Student: The target is bacterial N-acetylglutamate synthase: MDGKRMNVPITGSSGQSNADTVFHFHQEGSTVTAHYAGGTVVHGYLVGLLHGDQLEFRYAQLDTNGKLYGGHSVCELEMTSSGRIRMYEHFEWDSQEGSGTNVFEELPAESADEA

The starting nanobody is: EVQLVESGGGVVQPGGSLRLSCAASGFTFSDYLMHWVRQAPGKGPEWVSSIFKDGKYSLYADSVKGRFTISRDNSKNTLYLQMNSLRPEDTALYYCARTIRIDSNGNVLDGDGRYSSQGTLVTVSS

Predicted starting complex, target first:
């Protein structure tokens, strides 16, 4: 996942992330981190562990109203036929009721005009 | 060769239930996350549900959350979709997929193996 950018083209109404939210991933061994922003998310961070094709992480984020949120997620990664990573996320909020689903797609790294 | 064969579709009244099945062959079923996708007449494909390879976590589109239940039996290489409280807007061709294609705007294009299967038609009408 190191150096990958992903957005969230499929999201549920319980989540805050969407196609405008861009995640910048970093990976060192099994440790995965990302920072993200876009849509109603001003600033967000996640930290997690990748085991095989399963990523588990905890996250914290600020929305456009300055409200702080946090939660945890379990994801499965798959390699698409184009060789890009897709991530299927089950998330659960820690600070409020609710859970939901996001699907992340890897953005093209070499073509800025694809963005 | 990867094959996915859907069954269990039919005509039901609003509020009714159906159970869809997907028989998989040609790959190690338990190694893959599996999906259900549907396509209503004149509409593009819509992602419905996914299930992790061990069946521990299930993912749902908002439109079906709480009404549909995805499950799998890895010993039978079979994927299921239990559909309850069906609505007219659930009318669609349903197909299973091992991998789906999603464009940069979140539109589902086609699933892996979509052209090798016909799907199963669900019609919800009063």
């Amino acid at each position: 996942m190191d150096g990958k950018r992903m957005n969230v083209p499929i999201t549920g109404s319980s989540g805050q992330s969407n196609a405008d939210t861009v995640f910048h991933f970093h990976q060192e061994g099994s440790t995965v981190t990302a920072h993200y922003a876009g849509g109603t998310v001003v600033h967000g961070y996640l930290v997690g562990l990748l085991h095989g094709d399963q990523l588990e992480f905890r996250y914290a984020q600020l929305d456009t109203n300055g409200k702080l949120y946090g939660g945890h997620s379990v994801c499965e990664l798959e390699m698409t036929s184009s060789g890009r990573i897709r991530m299927y996320e089950h998330f659960e909020w820690d600070s409020q009721e609710g859970s939901g689903t996001n699907v992340f797609e890897e953005l093209p790294a070499e073509s800025a005009d694809e963005a | 060769e990867v094959q996915l064969v859907e069954s269990g579709g039919g005509v039901v009244q609003p509020g009714g239930s159906l159970r869809l099945s997907c028989a998989a062959s040609g790959f190690t079923f338990s190694d893959y996350l599996m999906h259900w996708v549907r396509q209503a007449p004149g509409k593009g494909p819509e992602w419905v549900s996914s299930i992790f390879k061990d069946g521990k976590y299930s993912l749902y589109a908002d439109s079906v959350k709480g009404r549909f239940t995805i499950s799998r039996d890895n010993s039978k290489n079979t994927l299921y979709l239990q559909m309850n409280s069906l609505r007219p807007e659930d009318t669609a061709l349903y197909y299973c997929a091992r991998t789906i294609r999603i464009d940069s705007n979140g539109n589902v294009l086609d699933g892996d193996g979509r052209y090798s299967s016909q799907g199963t038609l669900v019609t919800v009408s009063s």

Tutor: All structures here, and all effects on binding, are computed rather than measured.

Student: What does I102T do? Binder I102 rests against target P9, I10, R86 and E105.

Tutor: It ranks worse than the starting design, our reference. No reliable binding arrangement emerges. Threonine is smaller and more polar, so it probably suits the nonpolar P9 and I10 less well.

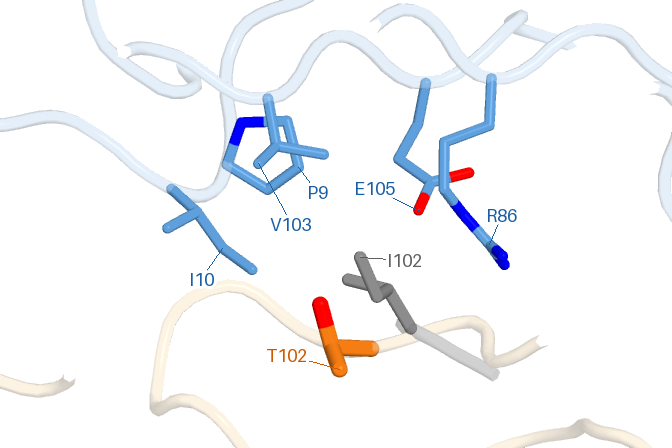
I102T near target P9, I10, R86 and E105, with the old side chain gray, the new one orange and target residues blue. The close-ups each come from a single predicted structure, whose polar contacts are dashed; the text follows the consensus of the predictions, so the two can differ.

Student: And S104F? That serine only grazes target N7 and P9.

Tutor: Computed binding goes down. The phenylalanine lies against target L107 and P108, but binder L59 loses contact with target H90. The new packing may not repay that loss.

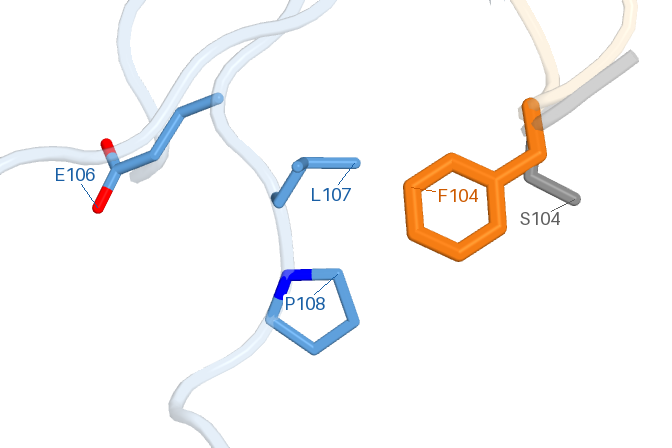
S104F with target E106, L107 and P108.

Student: Binder D103 just brushes target P9. What about D103M?

Tutor: This is a large predicted gain, and the candidate becomes the reference. Methionine has no lasting target contact, but binder D54 no longer sits close to the likewise negative target E76. Less repulsion may contribute, though the link is indirect.

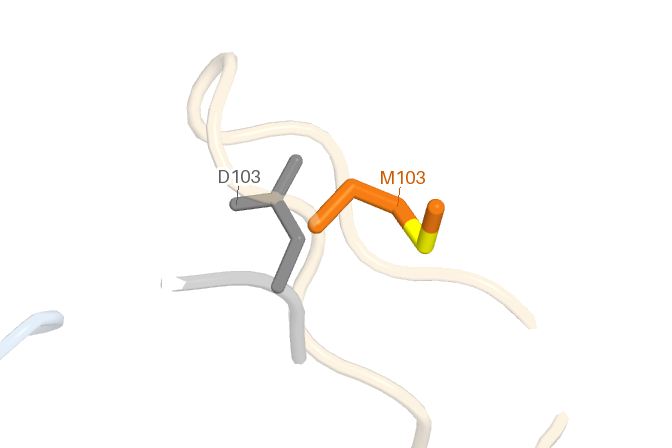
D103M, with no target residue close enough to draw.

Student: How does K53N fare? Binder K53 forms a salt bridge with target D53, and both packs against target E76 and makes a backbone hydrogen bond to it.

Tutor: It ranks far worse, with no dependable placement on the target. Asparagine is short and neutral, so it presumably cannot replace a long, positive side chain beside these acidic residues.

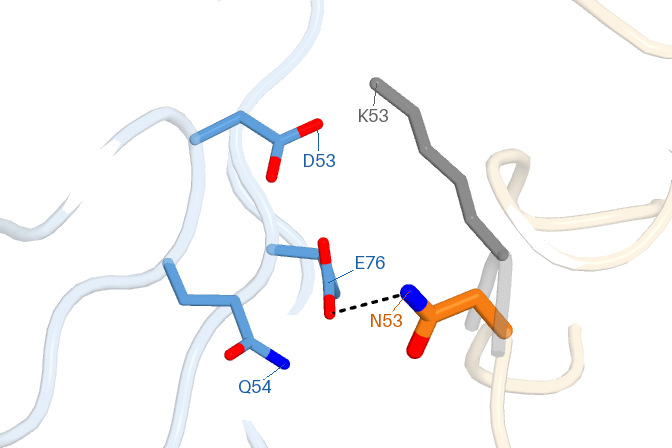
K53N with target D53, Q54 and E76.

Student: What about S58R, where the serine has only a glancing contact with target H90?

Tutor: It is predicted to destabilize the complex. Arginine finds no steady partner, binder D54 is again near target E76, and binder I102 loses target R86. These indirect changes may account for the cost.

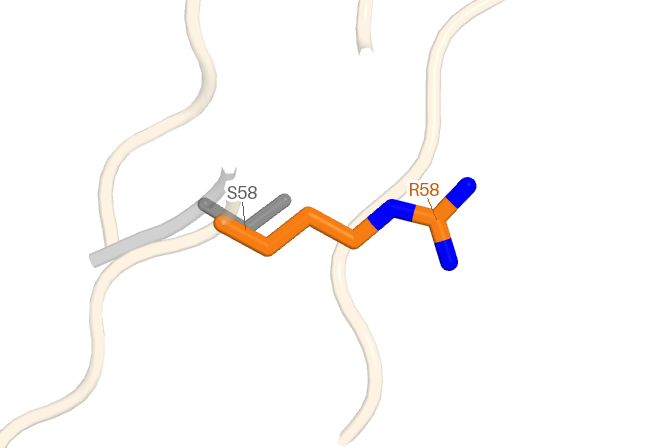
S58R, with no target residue within drawing range.

Student: Binder L59 sits against target Y88, H90 and T101. What happens with L59F?

Tutor: Computed binding drops sharply. The ring touches target Y88, E89 and T101, and the nanobody shifts. Binder S50 gains contact with Y88, but binder Y60 loses its backbone hydrogen bond to T101. Binder D62 also loses its packing on target G12 and its bond to the backbone of target S13. The ring seems too bulky to fit without disturbing its neighbours.

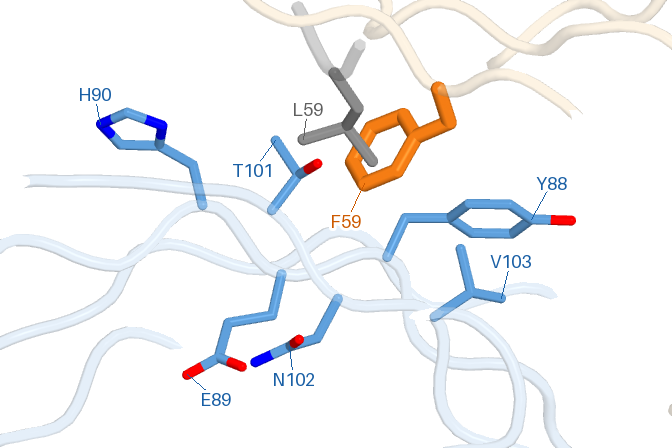
L59F with target Y88, E89, H90 and T101.

Student: And I100D? The isoleucine makes a backbone hydrogen bond to target R86.

Tutor: That brings a large predicted loss. Aspartate keeps the bond and touches target T80, but the binder moves, breaking the bond from its Y60 to target T101 and parting its I102 from target I10. An acid near arginine can be favorable, but here the displacement probably outweighs any attraction.

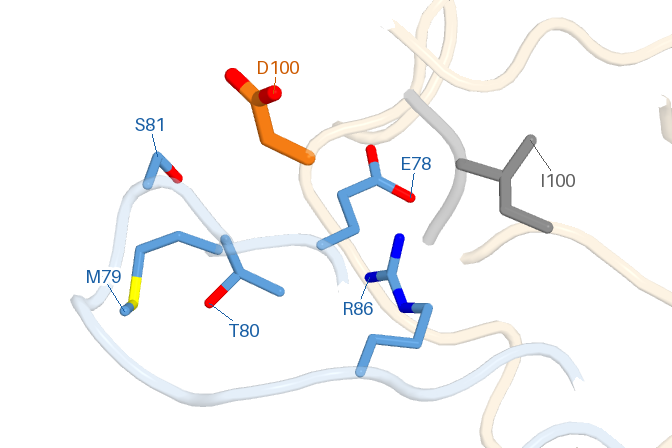
I100D near target E78, T80 and R86, with the old binder overlaid on the new pose.

Student: What does I102V do to the isoleucine's contacts with target P9, I10, R86 and E105?

Tutor: The candidate ranks far worse, and only the I10 contact survives. Valine is also nonpolar and branched but one carbon smaller, which suggests that reach matters here.

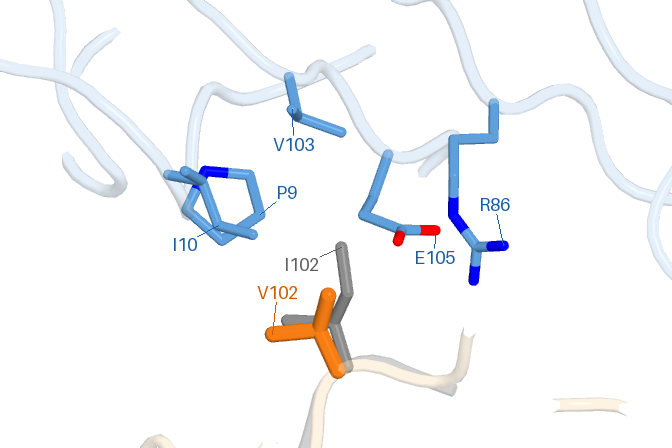
I102V with target P9, I10, R86 and E105.

Student: Binder L33 leans on target E76 and Y88. How about L33V?

Tutor: It is predicted to stabilize the complex, and joins D103M in the reference. Valine keeps both contacts, although binder I102 loses target R86. The more compact side chain may fit more comfortably, but the contacts alone do not explain the gain.

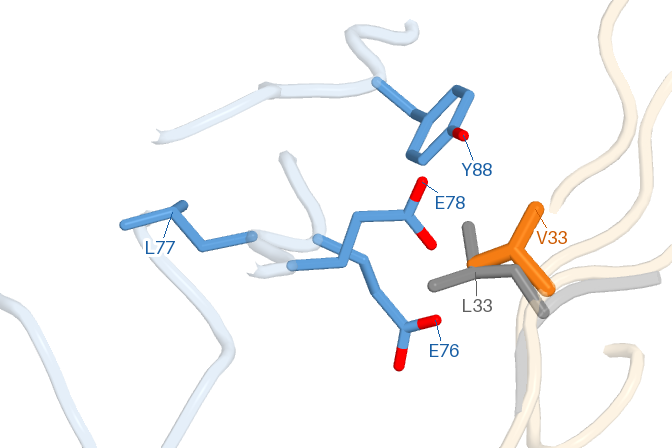
L33V with target E76, L77, E78 and Y88.

Student: What about G113D? That glycine has no regular contact with the target.

Tutor: Computed binding falls steeply. Aspartate has no regular contact either, while binder W47 loses target T101 and binder L59 loses target H90. Perhaps the loop needs glycine's flexibility or tolerates extra negative charge poorly.

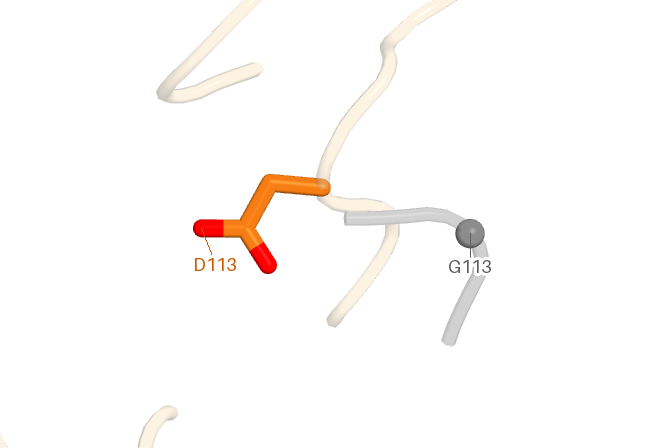
G113D, with the old binder overlaid on the new pose and no target residue near enough to draw.

Student: Binder M103 has no steady target partner. What does M103D, restoring the original residue, do?

Tutor: It ranks far worse, so methionine stays. Aspartate also lacks a steady partner, leaving the result unexplained by contacts. Both directions of this replacement favor methionine, possibly through loop shape or charge.

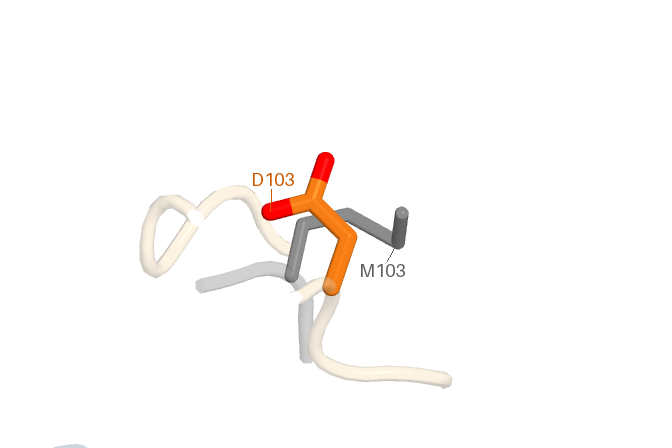
M103D, with no target residue close enough to show.

Student: And I102G? In the present reference, the isoleucine touches target P9, I10 and E105.

Tutor: The predicted loss is large. Glycine merely skims target R86 and E105, and the nanobody repositions. Binder M103 reaches target I10, but binder W47 and Y60 lose their interactions with target T101, and binder L59 loses target H90. Isoleucine apparently helps hold the wider interface in place.

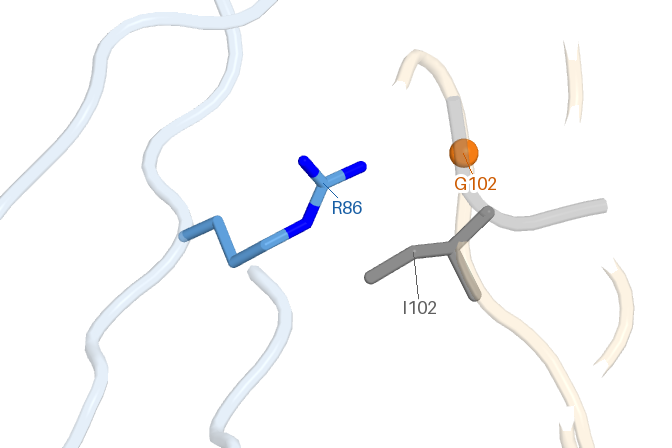
I102G near target R86, with the old binder overlaid on the new pose.

Student: Binder V33 contacts target E76 and Y88. What comes of V33A?

Tutor: It is predicted to destabilize the complex greatly. Alanine loses Y88 and hardly reaches E76. Binder K53 gains a salt bridge to E76, and binder T99 a hydrogen bond to target E78, but these seem unable to make up for the missing packing.

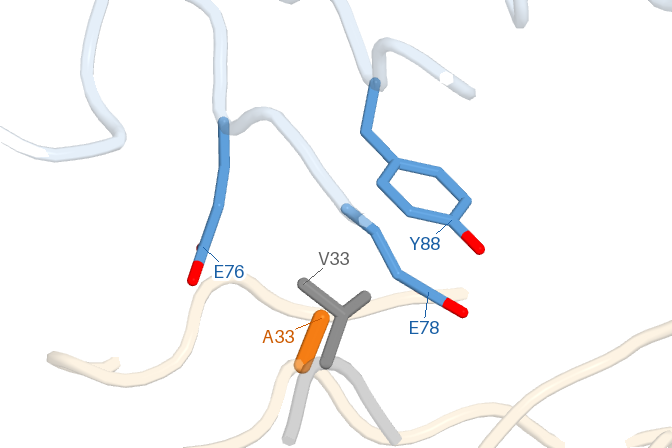
V33A with target E76, E78 and Y88.

Student: How does F52S fare? The ring covers target V74, C75, E76 and Y88.

Tutor: Computed binding goes far down, and the candidate cannot be placed with confidence. A small, polar serine probably leaves bare the strand surface that phenylalanine buries.

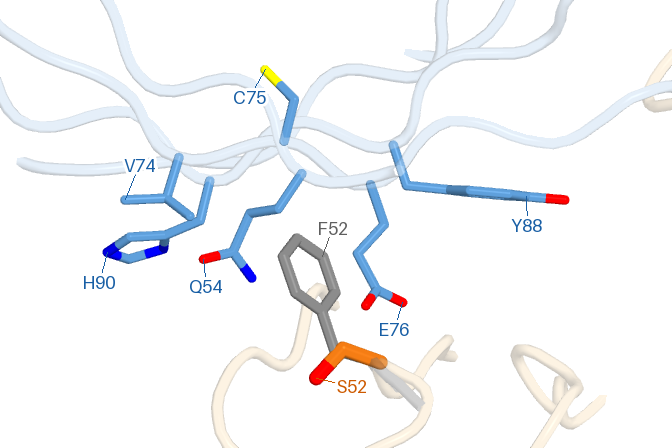
F52S overlaid on the earlier design's pose, near target V74, C75, E76 and Y88.

Student: And K53G, at the lysine that pairs with target D53 and holds target E76 through packing and a backbone hydrogen bond?

Tutor: It ranks far worse, with no trustworthy arrangement to inspect. Glycine, like asparagine, lacks lysine's charge and length, and either could matter.

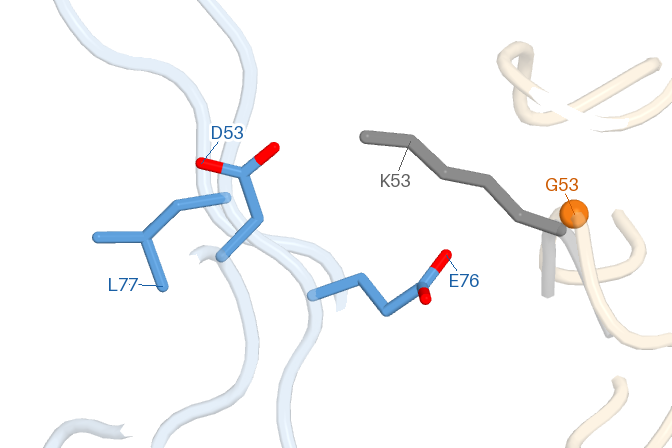
K53G overlaid on the earlier design's pose, near target D53, E76 and L77.

Student: Which design is best overall?

Tutor: The one carrying L33V and D103M, which ranks far better than the start and has a confidently predicted interface: EVQLVESGGGVVQPGGSLRLSCAASGFTFSDYVMHWVRQAPGKGPEWVSSIFKDGKYSLYADSVKGRFTISRDNSKNTLYLQMNSLRPEDTALYYCARTIRIMSNGNVLDGDGRYSSQGTLVTVSS

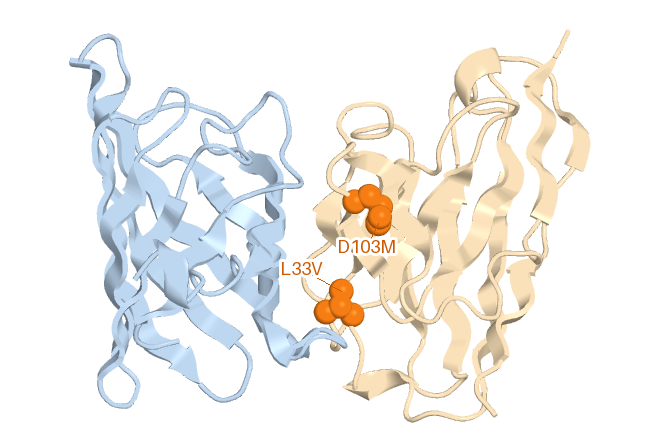
The whole final complex, with the target pale blue, the binder pale orange and the side chains of V33 and M103 as orange spheres.

Student: What does this target want from a binder?

Tutor: The predictions favor closely sized nonpolar and aromatic side chains over the target's strands around V74, E76, Y88, H90 and T101. Binder F52 and L59 carry this packing, and at position 33 valine is preferred to both leucine and alanine. At the target's P9 and I10 loop, binder position 102 favors the full reach of isoleucine. Beside the acidic target D53 and E76, the long, positive binder K53 is preferred.

Binder H35, W47 and Y57 add packing, and Y60, D62 and K65 add hydrogen bonds, though no replacement tests them. Away from direct contact, binder M103 and G113 are favored.

The predictions argue against shrinking binder positions 52, 53 or 102, against the bulkier S58R, L59F and S104F, and against aspartate at 100, 103 or 113. They favor keeping the existing fit over adding contacts that disturb it.